User: How can a nanobody grip a site that mixes greasy side chains with polar loops and exposed backbone? My target is a BapA prefix-like domain-containing protein from the Acinetobacter calcoaceticus/baumannii complex.

Target sequence: MVQVSLMANNASKNNTVDINVGQTKNIVVNPKEVAKIDINPEKISSITREGNSAIVHLKDGTEIVLENYFISENPQILFK

Starting nanobody: EVQLVESGGGLVQAGGSLRLSCVASGISIENINMAWYRQPPGNERDWVATIILGFTFYADSVKGRFTVSRDNAKNTLYLQMNSLEPEDTATYYCWDGSRGIWGQGTLVTVSS

Predicted complex (target, then binder):
Amino acid sequence: MVQVSLMANNASKNNTVDINVGQTKNIVVNPKEVAKIDINPEKISSITREGNSAIVHLKDGTEIVLENYFISENPQILFK
Amino acid sequence: EVQLVESGGGLVQAGGSLRLSCVASGISIENINMAWYRQPPGNERDWVATIILGFTFYADSVKGRFTVSRDNAKNTLYLQMNSLEPEDTATYYCWDGSRGIWGQGTLVTVSS
């Protein structure tokens, strides 16, 4: 299970999304948000771009799709 | 204190090359996303290139001409700019994805 937390800087409480092993999960990340992807970077097999989305591919088959990542200012990303 | 200091800007002829450097202090850049942006005179800041861990991504306007890289031992982010065009004239900024910190910028002027 992978946990992604979104933190907005101006009003929002943290939202946490749990992602099961092997699942593909689409997450919209706004430019003012910080995406904390609670995984060790060594578990990442690749990060690719598809359209304006960044896709984090994990070695176990899990995919985290960060929608709209590349359309303007990149959102902040923190790994474990 | 986290600081980013850009350097390497200057005047260059169209078709030429420059390498920009961004030295980070107060933070390790190894496991965070970092990016280059540029602000053309009188315009908004535009995304140029991003490095996330070891994976790189580029704006369409610079793909194939610019290369972002980093040297973890020197805690330095680089932007190699080849085949420069007058449209690349801008102040180039380094950006740190862990704290949202910007450098002060380095000016690149590309003459025709």

Model: It has to cover nonpolar surface while giving buried polar groups hydrogen-bond partners. Initially, the binder's CDR2 lies against the target's Ile44–Arg49 stretch and nearby aromatic rings, while CDR1, CDR3 and the framework meet the region around target Asn74–Ile77. Numbering is sequential along each chain, with no antibody scheme. All structures and binding effects here are computed and have not been tested experimentally.

User: How does the binder substitution Phe57Val compare with the incumbent, our best design so far?

Model: It probably underperforms. In CDR2, Phe57 rests against target Ile47, Thr48, Arg49 and Phe70. With valine, the model finds no reliable pose, suggesting that this design depends on the ring's broad coverage.

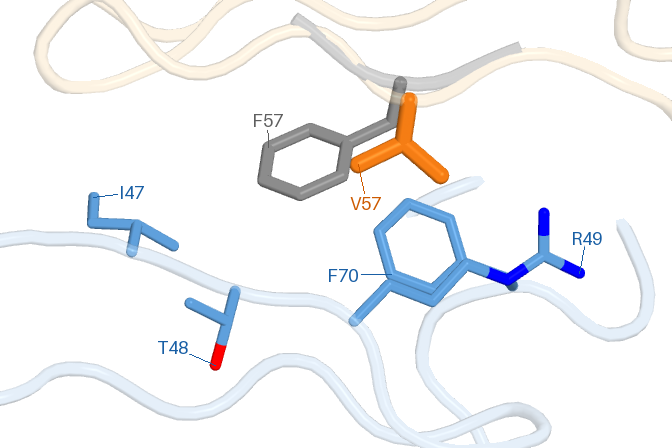
Phe57Val beside target Ile47, Thr48, Arg49 and Phe70, with the old side chain gray, the new one orange and target residues blue. In every panel, a dashed line is a polar contact in that particular model; the text goes by what most predictions agree on, which may be fewer bonds.

User: Does Asp96Thr undermine what the incumbent does well?

Model: Yes, it is predicted to. Asp96 in CDR3 only grazes target Gln76, yet swapping its carboxylate for a neutral, branched side chain leaves the pose uncertain. So faint a contact does not explain the loss.

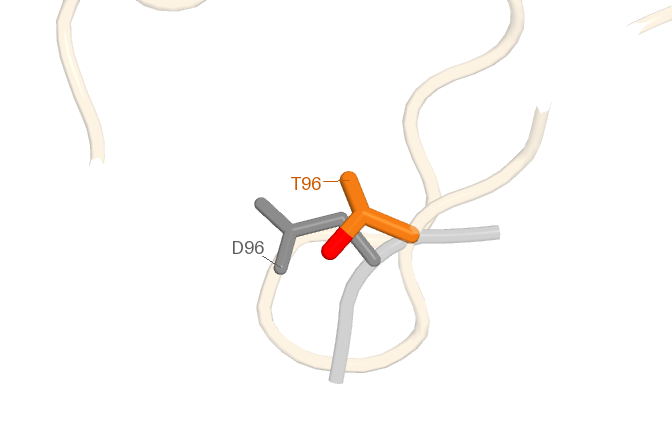
Asp96Thr, with no target residue close enough to draw.

User: In the model, does Leu53Val tighten or loosen the complex?

Model: It loosens the modelled complex. Leu53 in CDR2 touches target Pro41 and Phe79, while the valine design has no dependable placement. The shorter side chain may fail to reach this nonpolar patch.

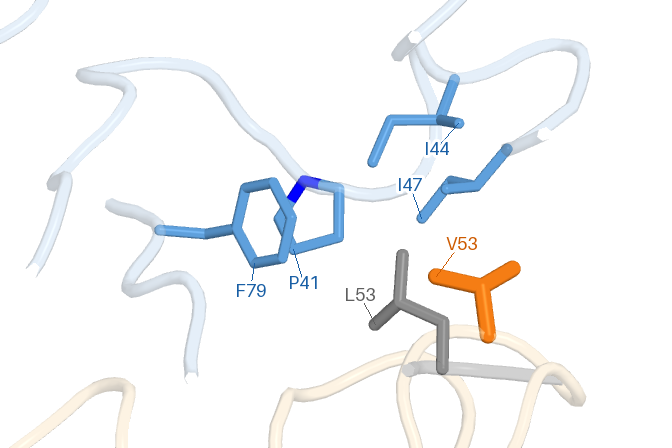
Leu53Val near target Pro41, Ile44, Ile47 and Phe79.

User: Which is expected to bind more tightly, Asn33Arg or the incumbent?

Model: The incumbent is. Asn33 in CDR1 hydrogen-bonds to target Tyr69 and the backbone of Pro75 and Ile77. Arginine yields no convincing pose, perhaps because it is too long for such close polar contacts.

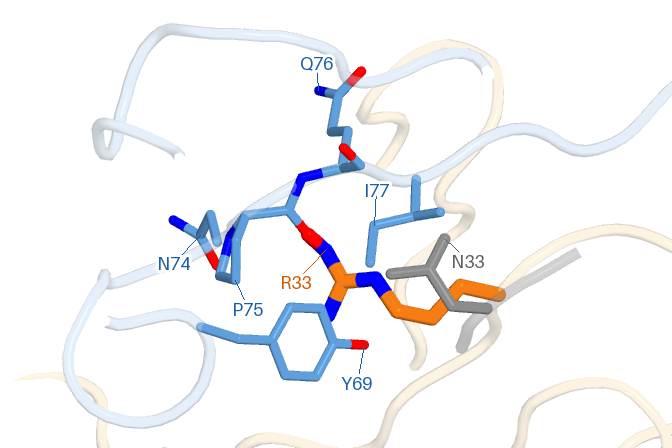
Asn33Arg with target Tyr69 and Asn74 through Ile77.

User: How does Gly97Ser measure up?

Model: It probably outperforms the incumbent, and is carried forward. Gly97 in CDR3 only brushes target Gln76 and Ile77, whereas serine settles against Gln76. A small side chain plausibly fills spare room and may also steady the loop.

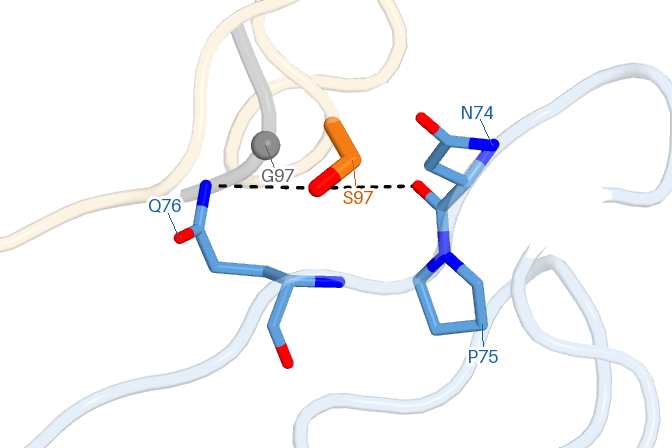
Gly97Ser beside target Asn74, Pro75 and Gln76.

User: With Ser97 present, does Phe57Val undermine the incumbent?

Model: Yes, the prediction is again unfavorable. Phenylalanine still spans target Ile47 through Arg49 and Phe70, and valine again leaves the placement unresolved. Ser97 alone apparently cannot make up for the missing ring.

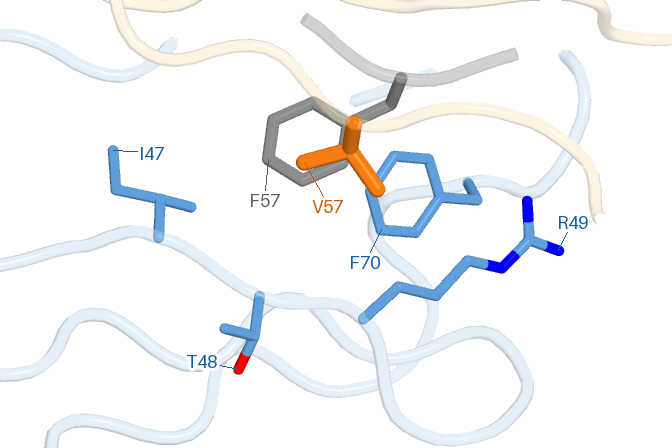
Phe57Val against target Ile47, Thr48, Arg49 and Phe70.

User: Together, do Asn33Asp, Gly54Ile and Trp95Asn tighten or loosen the complex?

Model: They tighten the modelled complex, making this the incumbent. Asp33 keeps the hydrogen bonds to target Tyr69 and the Ile77 backbone, and gives up the one to Pro75. It also leans on Tyr69 and bonds to Gln76 through its own backbone. Position 54 in CDR2 makes no lasting contact before or after. In CDR3, Trp95 lies against target Asn74, which Asn95 scarcely reaches.

Binder Tyr37 and Thr50 also lose their hydrogen bonds with target Asn74, and binder Ile52 leaves target Phe79. The new fit at position 33 may outweigh these losses, but no single substitution can take the credit.

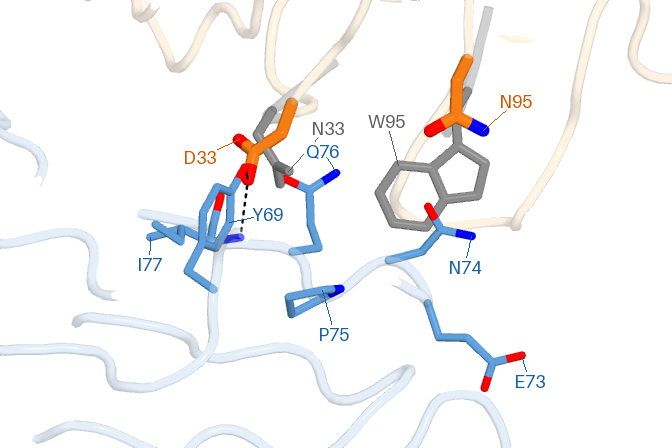
Asn33Asp and Trp95Asn with target Tyr69 and Glu73 through Ile77.

User: Which binds more tightly, the incumbent or a design with Asp33Asn, Ile52Arg and Gly100Ser?

Model: The incumbent, by a wide predicted margin. The variant has no trustworthy pose. It alters Asp33's polar network, puts a charge where CDR2's Ile52 meets target Ile47 and Tyr69, and enlarges CDR3's Gly100, which skims target Asn74. Burying arginine is a plausible culprit, though this design cannot separate the effects.

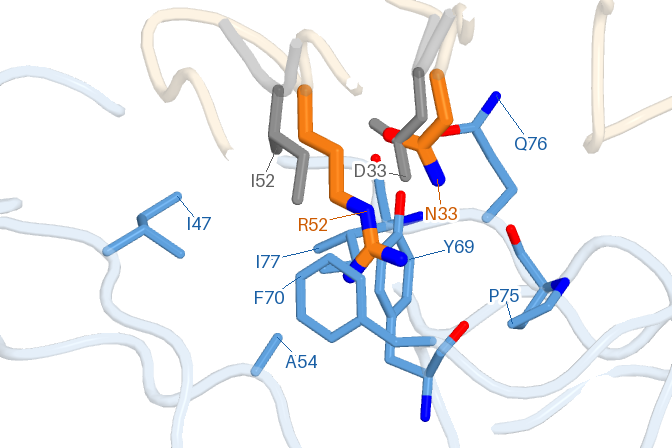
Asp33Asn and Ile52Arg near target Ile47, Tyr69, Phe70 and Pro75 through Ile77.

User: How does Asp33Gln fare against the incumbent?

Model: It probably underperforms, so Asp33 stays. Glutamine retains the contacts with target Tyr69 but trades those with Gln76 and Ile77 for a hydrogen bond to the Pro75 backbone. Binder Tyr37 and Trp47 gain hydrogen bonds with target Asn74, and Tyr37 touches Glu73, without compensating. As with arginine, extra length seems to suit this position poorly, though losing the negative charge may also matter.

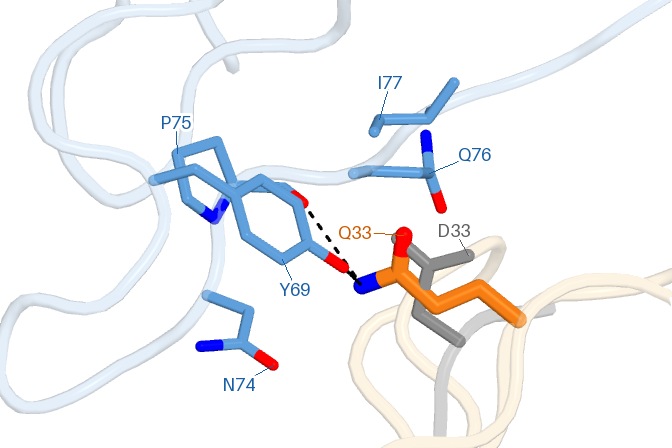
Asp33Gln with target Tyr69 and Asn74 through Ile77.

User: Does Arg99Asn undermine the incumbent?

Model: No, it is predicted to keep pace. Neither residue at this CDR3 position holds a steady contact with the target, which may explain the indifference. The incumbent keeps Arg99.

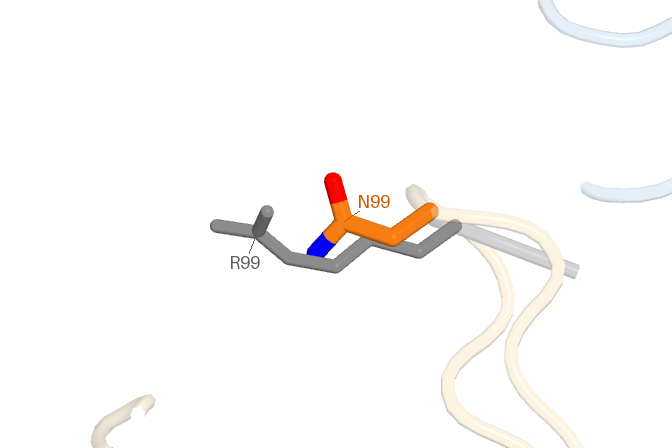
Arg99Asn, with no target residue near enough to show.

User: In the current incumbent, does Phe57Val tighten or loosen the complex?

Model: Here it tightens the modelled complex and is adopted. Valine gives up target Phe70 but keeps Ile47, Thr48 and Arg49. Meanwhile, binder Ile52 regains target Phe79, binder Leu53 gains target Pro41, and the backbone of binder Asn31 hydrogen-bonds to target Gln76.

Since the earlier attempts, the incumbent has acquired Asp33, Ile54 and Asn95. These may seat the binder so that a smaller residue at 57 lets its neighbors settle closer. A substitution's value can depend on the surrounding sequence.

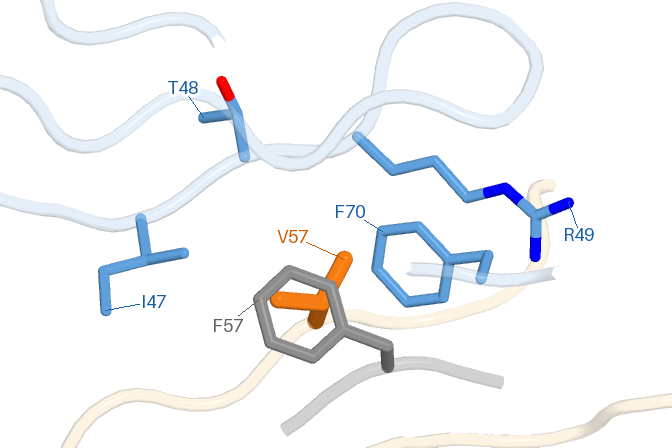
Phe57Val alongside target Ile47, Thr48, Arg49 and Phe70.

User: Between Ile32Lys and the incumbent, which binds more tightly?

Model: The Ile32Lys design is predicted to, and becomes the incumbent. Both residues at this CDR1 position only graze target Gln76, so direct contact does not explain the gain. A hydrogen bond appears between the backbone of binder Arg99 and target Asn74, hinting at an indirect effect.

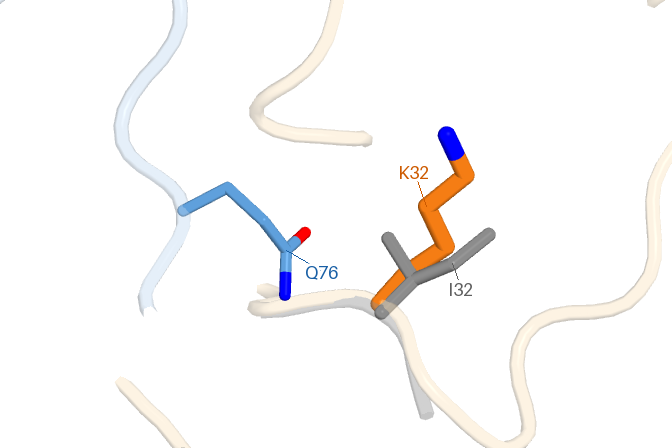
Ile32Lys near target Gln76.

User: How does Ile52Lys compare?

Model: It probably underperforms by a long way. Ile52 now nestles among target Ile47, Tyr69, Ile77 and Phe79, and with lysine no credible pose emerges. Burying a charge in this hydrophobic cluster is likely costly, consistent with the design containing Arg52.

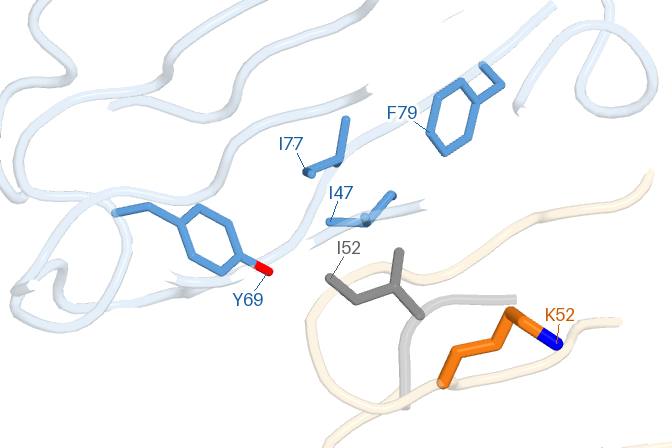
Ile52Lys among target Ile47, Tyr69, Ile77 and Phe79.

User: Does Ile52Phe undermine the incumbent?

Model: Yes, severely, according to the prediction. The ring keeps target Ile47, Tyr69 and Ile77 but exchanges Phe79 for Phe70. Binder Arg99 also shifts its backbone hydrogen bond from target Asn74 to the Glu73 backbone. Being nonpolar seems insufficient here: the cluster apparently prefers isoleucine's compact, branched shape.

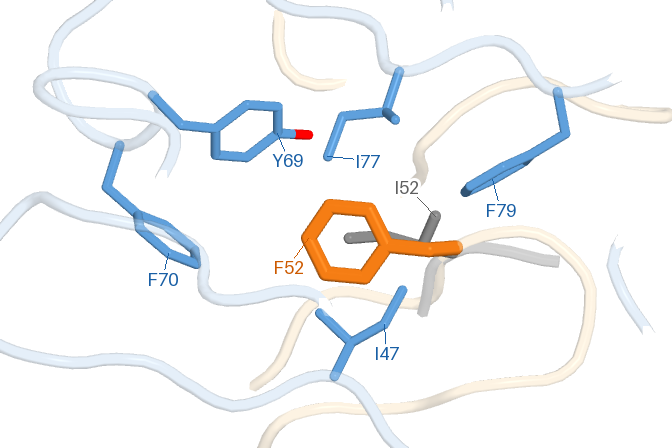
Ile52Phe among target Ile47, Tyr69, Phe70, Ile77 and Phe79.

User: Does Val57Ile tighten or loosen the complex?

Model: It loosens the modelled complex, so Val57 stays. Isoleucine keeps target Ile47 and Arg49 and reaches Phe70, but loses Thr48, while binder Arg99's bond to target Asn74 disappears. In this setting, even one extra carbon may push the binder out of its preferred seat.

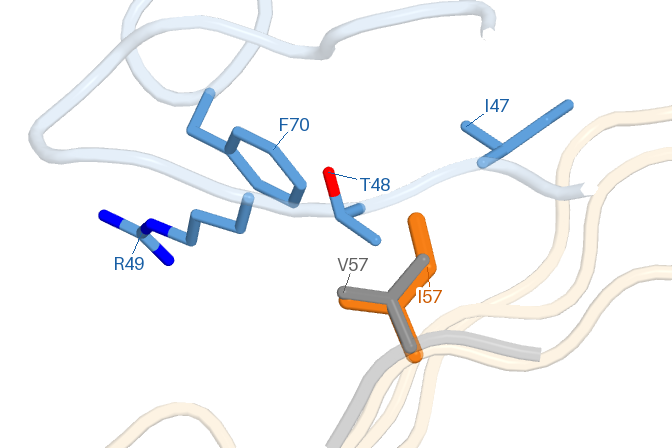
Val57Ile beside target Ile47, Thr48, Arg49 and Phe70.

User: Which binds more tightly, Ser97Arg or the incumbent?

Model: The incumbent is expected to, by far. Ser97 now sits against target Pro75, and the arginine design has no well-defined pose. A space that accommodates serine may be too cramped for a long, charged side chain.

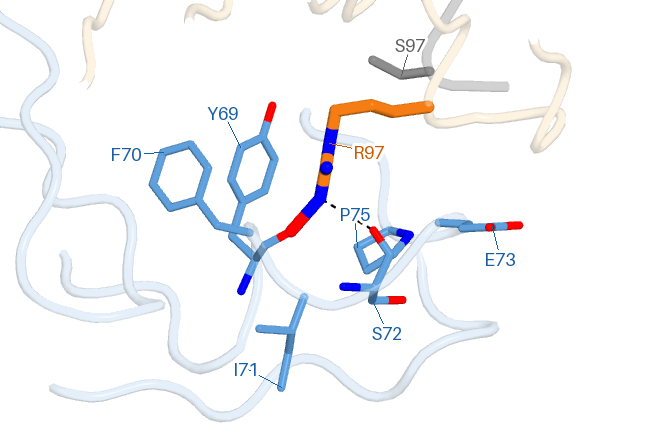
Ser97Arg near target Tyr69 through Glu73 and Pro75.

User: Which design comes out best overall?

Model: The one carrying Ile32Lys, Asn33Asp, Gly54Ile, Phe57Val, Trp95Asn and Gly97Ser. It is predicted to bind far better than the starting nanobody, and the model is confident in its interface.

Final sequence: EVQLVESGGGLVQAGGSLRLSCVASGISIENKDMAWYRQPPGNERDWVATIILIFTVYADSVKGRFTVSRDNAKNTLYLQMNSLEPEDTATYYCNDSSRGIWGQGTLVTVSS

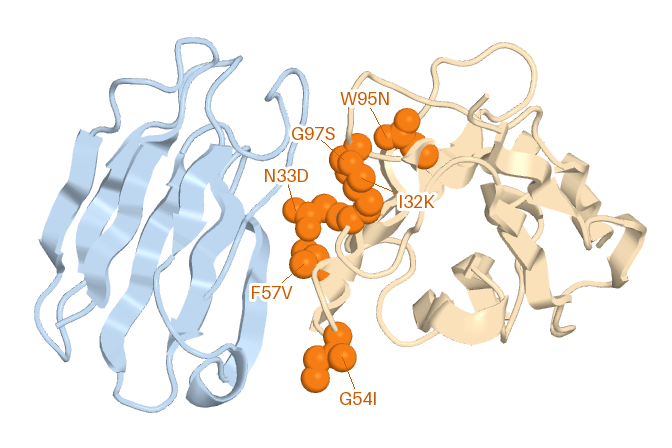
The whole final complex, with the target pale blue, the binder pale orange and side chains that differ from the start as orange spheres.

User: What does this target want from a binder?

Model: The predictions favor a closely fitted hydrophobic CDR2. Binder Ile52 sits among target Ile47, Tyr69, Ile77 and Phe79, and binder Leu53 reaches target Pro41 and Phe79. Binder Val57 covers target Ile47 through Arg49, but is favored only once Asp33, Ile54 and Asn95 are present. Binder Phe55 lies on target Ile44, Ser46 and Ile47, and framework Trp47 on target Arg49 and Phe70, though neither is tested by substitution.

Beside that patch, the predictions favor short polar side chains: binder Asp33 hydrogen-bonding to target Tyr69, Gln76 and the Ile77 backbone, and binder Ser97 against target Pro75. The backbones of binder Asn31 and Arg99 bond to target Gln76 and Asn74, respectively. Binder Lys32 and Asp96 are also preferred, for reasons their contacts leave unclear.

On the binder, the predictions argue against a positive charge or aromatic ring at 52, shortening Leu53, long side chains at 33 or 97, and enlarging Val57 once the surrounding fit is established.